Designing a minibinder against a DUF6968 protein

The starting design is a 63-residue helical minibinder that lays its third helix across a DUF6968 domain-containing protein from Acetobacteraceae. All structures and effects on binding here are computed, and none has been measured.

Target: MIATRVYEVDGRPELRVAIEQPIMEENGNWFCGYEIQGPKTSIKGSFGGADALQALILAIYAIRLKLELSDEYLEGRLSLDGAKDHLDLPDPALHPHHPANVEHFRRHAPEA

Starting design: SEFEMEEILEILKELDPNDPESIELYAEIKDFVDNGEDLGDYDPYMVLGILFQLKEFKEKLNQ

Structure prediction before any mutation:
Amino acid sequence: MIATRVYEVDGRPELRVAIEQPIMEENGNWFCGYEIQGPKTSIKGSFGGADALQALILAIYAIRLKLELSDEYLEGRLSLDGAKDHLDLPDPALHPHHPANVEHFRRHAPEA
Amino acid sequence: SEFEMEEILEILKELDPNDPESIELYAEIKDFVDNGEDLGDYDPYMVLGILFQLKEFKEKLNQ
């Protein structure tokens, strides 16, 4: 684990986020492992990227989106240092090449 | 494979927040992206697109 954070659920420190060091696999692709573990959320995943930094950044975007979709968040019980109005993570919706434009990324996919 | 992710994106674009079957599909797709094995093998921008579409649908449900 290279980074961890704990969010409160109903004021108790019960939802943990952890990020692993990005690693390069045999095919030259990079992967960044992460977890989200809370009373109603148990996610263990990884995100790929063309380099370590991209894999890390995309993993952070995925964590933000998965927290926003979590039952703890949607039930209004999730907070950070008592604040419920932010997750203190970068918002992928503010990215210049917004992820909802999937067709753009398909046209620029790497060749085999 | 990316073909499966592409199908998920098309399904998400057609979901209707007033249709109970759409709410069930939302829940199934969310479970797949939360608990699916080896999502890291898929195109990461396609997976992020799915997560964003899930968030937008859920926001419509709460309106």
């Amino acid at each position: 684990m290279i980074a961890t954070r704990v969010y409160e659920v109903d004021g108790r420190p019960e939802l943990r986020v952890a990020i692993e060091q990005p690693i390069m696999e045999e095919n030259g692709n990079w992967f960044c492992g992460y977890e989200i573990q809370g009373p109603k959320t148990s996610i263990k995943g990884s995100f790929g990227g063309a380099d370590a930094l991209q894999a890390l950044i995309l993993a952070i975007y995925a964590i933000r989106l998965k927290l926003e979709l979590s039952d703890e968040y949607l039930e209004g019980r999730l907070s950070l240092d008592g604040a419920k109005d932010h997750l203190d993570l970068p918002d992928p919706a503010l990215h210049p090449h917004h992820p909802a434009n999937v067709e753009h990324f398909r046209r620029h996919a790497p060749e085999a | 494979s990316e073909f499966e992710m592409e199908e998920i994106l098309e399904i998400l674009k057609e979901l209707d927040p007033n249709d109970p079957e759409s709410i069930e599909l939302y829940a199934e797709i969310k479970d797949f992206v939360d608990n699916g094995e080896d999502l890291g093998d898929y195109d990461p921008y396609m997976v992020l697109g799915i997560l964003f579409q899930l968030k937008e649908f859920k926001e419509k449900l709460n309106q």

Along binder helix 3, P44, Y45, V47, L48 and L51 cover a largely hydrophobic target surface that includes F47, L58, A62 and L65. Binder K55 pairs with target E68, while binder L54 and, from helix 2, K30 rest against target L69.

Round 1 tries L54->I in helix 3, and predicted affinity is lower. Leucine lies against target L69, whereas the isoleucine variant cannot be placed reliably on the target. Branching next to the backbone may fit this helical site poorly. Leucine stays.

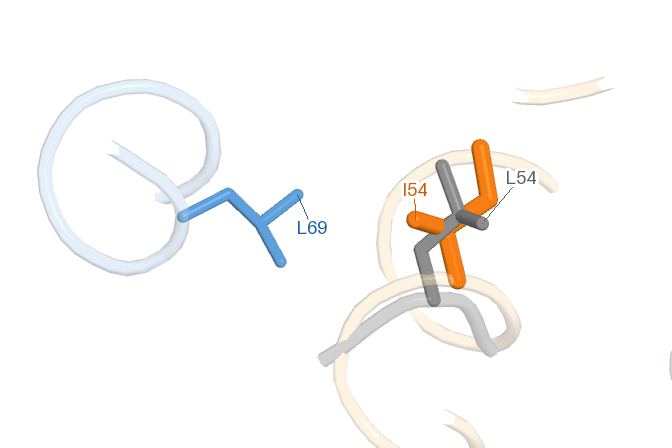
L54->I beside target L69, with the old side chain gray, the new one orange and the target's residues blue. Each close-up shows one of several predicted models, with close polar atoms joined by dashes; the text counts only contacts that most of the models share.

In round 2, V47->A in helix 3 is predicted to improve binding. Both side chains touch target F47, but binder G40 gains a backbone hydrogen bond with target G48, binder D41 meets target F31, and binder K13 pairs with target E103. A hydrogen bond to target K66 and the salt bridge to target E68 are lost. Perhaps the smaller residue lets the binder settle against the target's strand. This becomes the working design.

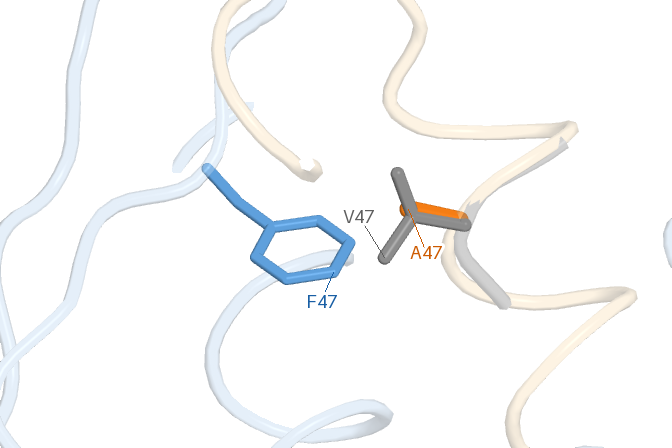
V47->A with target F47.

Round 3 makes K55->R in helix 3, and predicted affinity is higher. Arginine keeps lysine's packing against target L65 and E68 and adds salt bridges to target E68 and D91. Its broad charged group can engage both acids, which apparently outweighs the nearby positive charge of target R64 and the loss of binder K13's salt bridge. The mutation is kept.

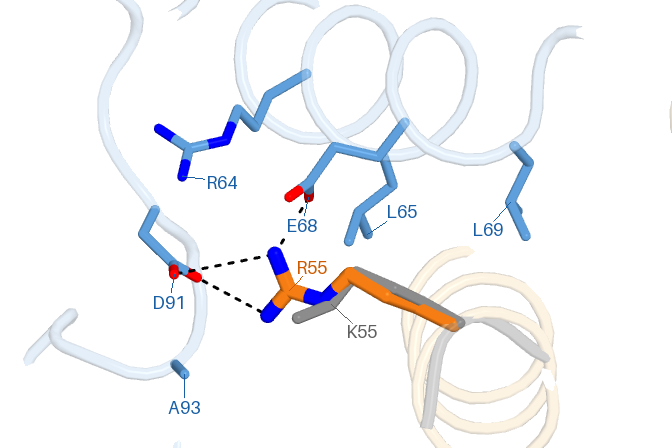
K55->R among target R64, L65, E68 and D91.

With the loop mutation D41->S in round 4, predicted affinity is about the same. Serine, like aspartate, touches target F31 and bonds backbone to backbone with target S46, suggesting that the negative charge matters little. The working design retains aspartate.

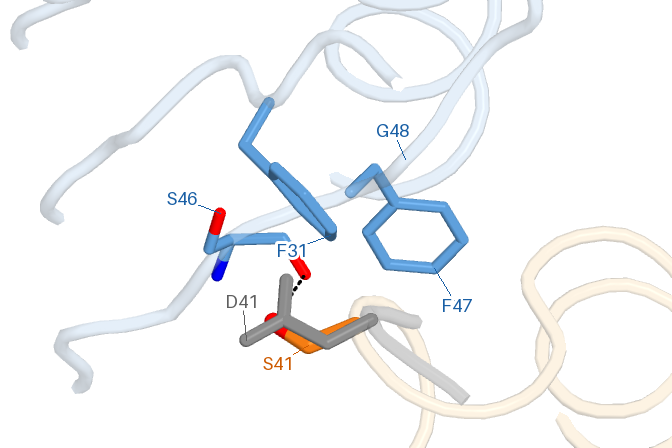
D41->S near target F31 and S46.

Round 5 puts G36->W in the same loop and is expected to give a weaker binder. Glycine grazes target K44, but tryptophan finds no lasting partner. The binder shifts, losing the backbone bond from its D41 to target S46 and the contact from its K58 to target L69. The loop may need glycine's flexibility, and glycine stays.

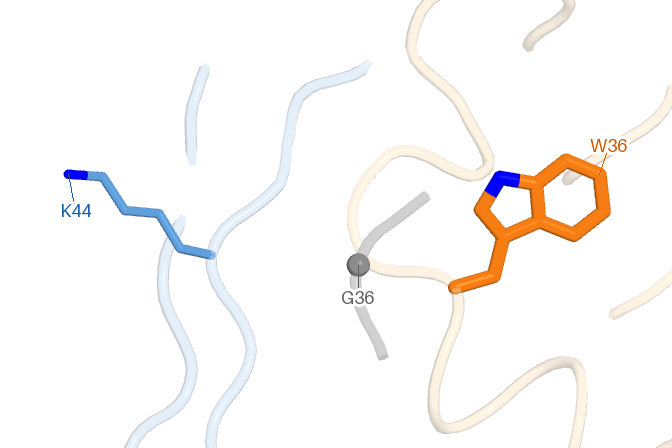
G36->W with target K44.

L51->I, in helix 3, is predicted to impair binding in round 6. Leucine touches target A62, L65 and K66; isoleucine misses A62, the pose moves, and binder K30 loses a hydrogen bond to target L69. The two residues are the same size, so shape is the likely issue. The mutation is dropped.

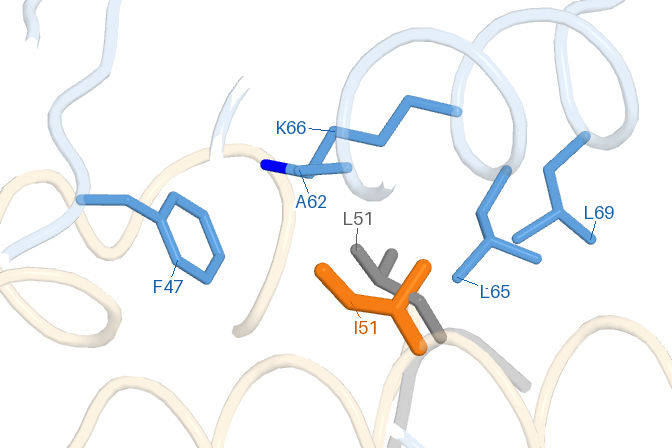
L51->I among target A62, L65 and K66.

Round 7 introduces K30->P in helix 2, and predicted affinity is far lower. Lysine lies against target L69 and hydrogen bonds to its backbone, while the proline variant has no dependable pose. Proline cannot donate that bond and probably distorts the helix too. Lysine stays.

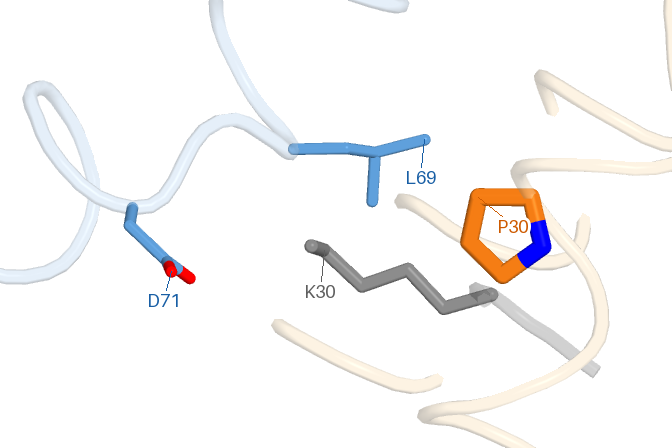
K30->P near target L69 and D71.

Round 8 takes L9->W, in helix 1, and the variant is expected to be a weaker binder. Leucine has no persistent target contact, and tryptophan only brushes target H108. The same two contacts disappear as in round 5, so the added bulk may disturb the fit indirectly. It is not kept.

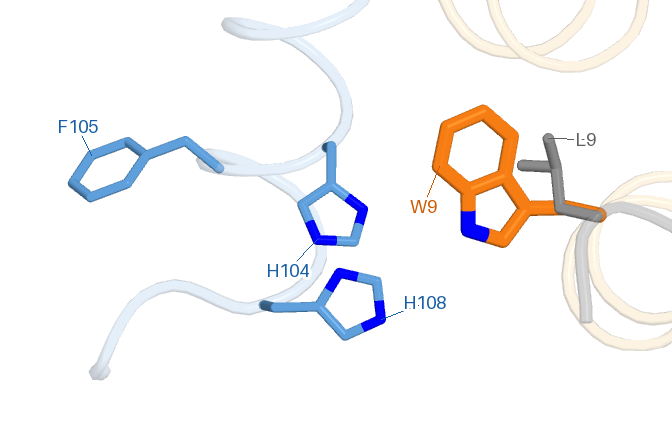
L9->W near target H104, F105 and H108.

In round 9, K30->L is predicted to impair binding severely. No reliable pose emerges. Leucine suits a helix, so helix disruption alone is unlikely to explain this position's sensitivity; like proline, it lacks a polar tip for the backbone of target L69. The working design is unchanged.

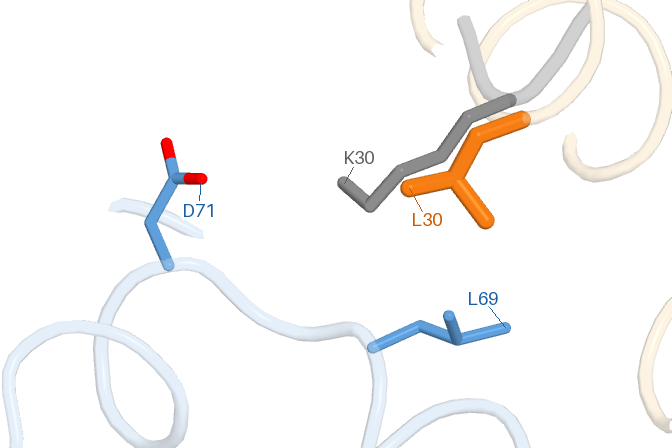
K30->L, overlaid on the earlier design's pose, with target L69 and D71.

Round 10 tests V33->F in helix 2, leaving predicted affinity essentially level. Either side chain merely skims target K66, so the ring appears to find little extra surface to cover. Valine remains.

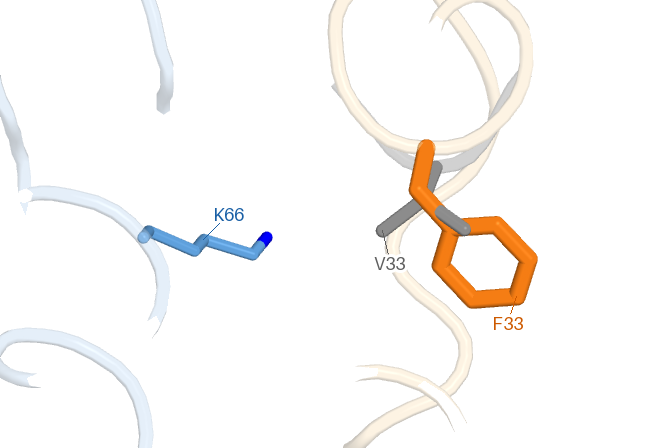
V33->F beside target K66.

With K30->R in round 11, predicted affinity is lower. Arginine preserves the hydrogen bond to target L69 and adds a salt bridge to target D71, but packing on L69 goes, as does binder D41's backbone bond to target S46. Keeping a hydrogen bond donor may explain why it fares less badly than proline or leucine. Lysine is retained.

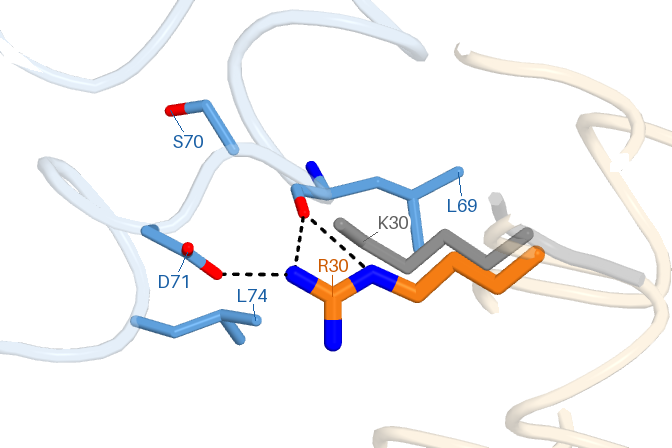
K30->R with target L69 and D71.

Round 12 makes D34->Q in helix 2, which is expected to give a stronger binder. Aspartate hardly reaches target S42 and I43. The longer, neutral glutamine lies against target K66 and hydrogen bonds to its backbone, plausibly because an amide can donate where a carboxylate cannot. Binder K58 also gains a salt bridge to target E68. The mutation joins the working design.

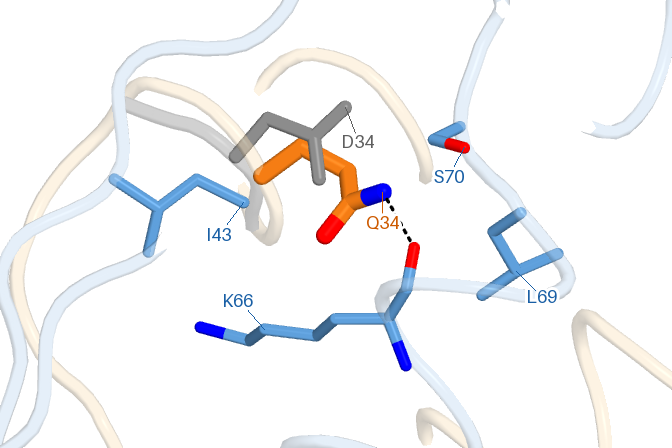
D34->Q near target I43 and K66.

The loop mutation D38->R, in round 13, is predicted to improve binding. Aspartate contacts target G45 and S46, yet arginine has no stable partner. Instead, the backbones of binder V33 and Q34 gain hydrogen bonds to target K66, and binder E37 meets target K44, although binder D41 loses its backbone bond to target S46. The benefit seems to come from neighbors rearranging, and the mutation is carried forward.

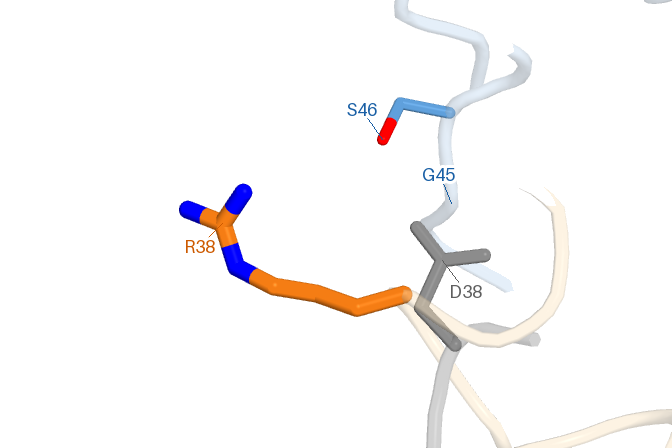
D38->R beside target G45 and S46.

Round 14 tries E37->V next door, and predicted affinity is lower. Both residues bond backbone to backbone with target S46, but only glutamate lies along target K44. A long acidic side chain presumably complements that lysine better than a short branched one. Glutamate stays.

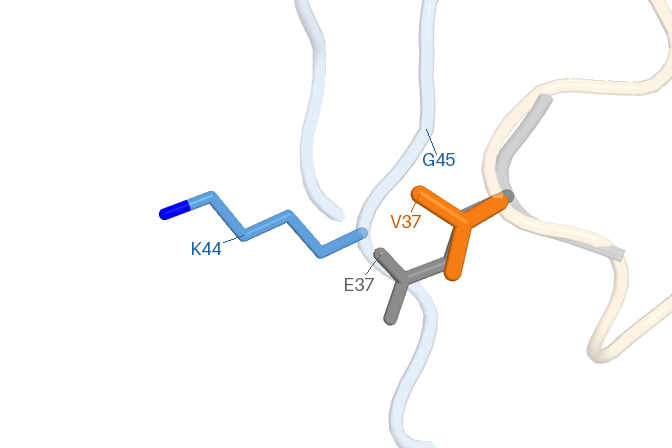
E37->V with target K44 and G45.

In round 15, K58->Y in helix 3 is predicted to impair binding. Lysine makes a salt bridge to target E68, hydrogen bonds to its backbone and touches target L69 and L74. Tyrosine keeps only L74, suggesting that a ring cannot replace a flexible, positively charged chain here. The mutation is set aside.

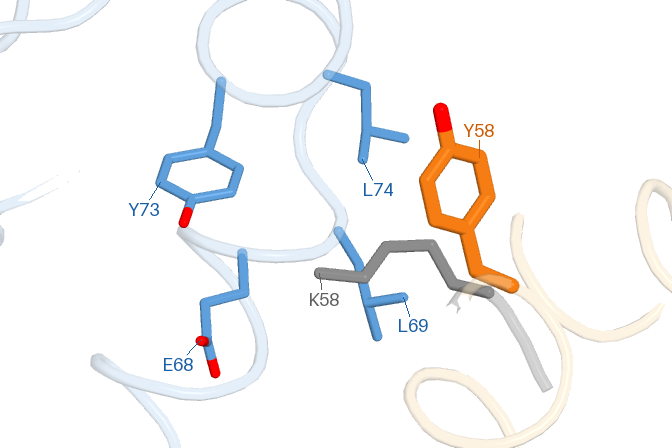
K58->Y among target E68, L69 and L74.

Round 16 makes F52->W in helix 3, with no clear change in predicted affinity. Phenylalanine touches target A93 and A100; tryptophan keeps A93 and exchanges A100 for target P92 and P99, apparently an even trade. Phenylalanine stays.

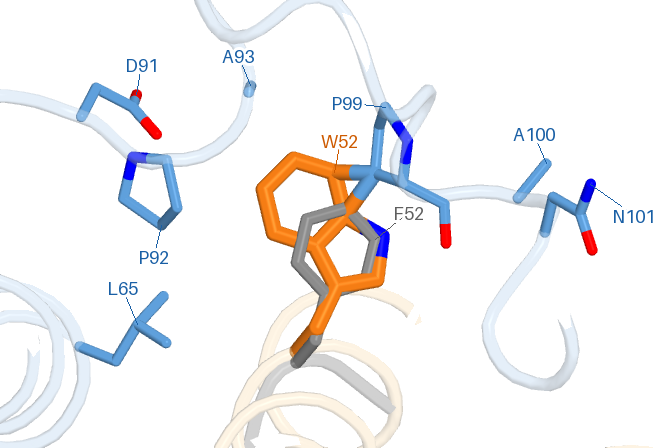
F52->W near target P92, A93, P99 and A100.

The best design overall comes from round 13 and combines V47->A, K55->R, D34->Q and D38->R. Its predicted affinity is far higher than the starting design's, and its interface is modelled with confidence.

Final design: SEFEMEEILEILKELDPNDPESIELYAEIKDFVQNGERLGDYDPYMALGILFQLREFKEKLNQ

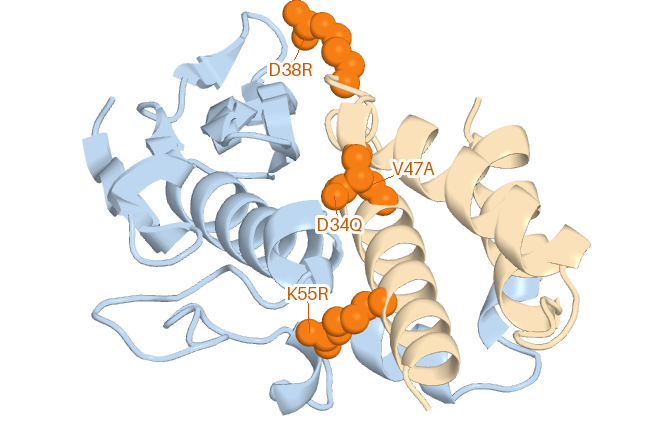
The final complex, with the target pale blue, the binder pale orange and the side chains that differ from the start as orange spheres.

For this target, the predictions favor a helix whose hydrophobic face, here binder P44, Y45, A47, L48, L51 and L54, covers the surface from target F47 to L69. Alanine is preferred to valine at binder position 47, and leucine to isoleucine at 51 and 54, while 52 accepts either aromatic tried. Binder P44, Y45 and L48 were never varied, so their importance is inferred from contacts alone.

Around that core, the predictions favor long polar side chains on the binder: arginine at 55 for target E68 and D91, lysine at 58 for target E68, lysine at 30 for target L69, and glutamine at 34 for target K66. The binder's loop pairs with the backbone of target S46 and G48, and fares best with G36, E37 and R38. The changes to avoid are replacing either lysine, putting branched isoleucine in the leucine sites, and adding tryptophan at binder positions 9 or 36, where it finds almost nothing to rest against.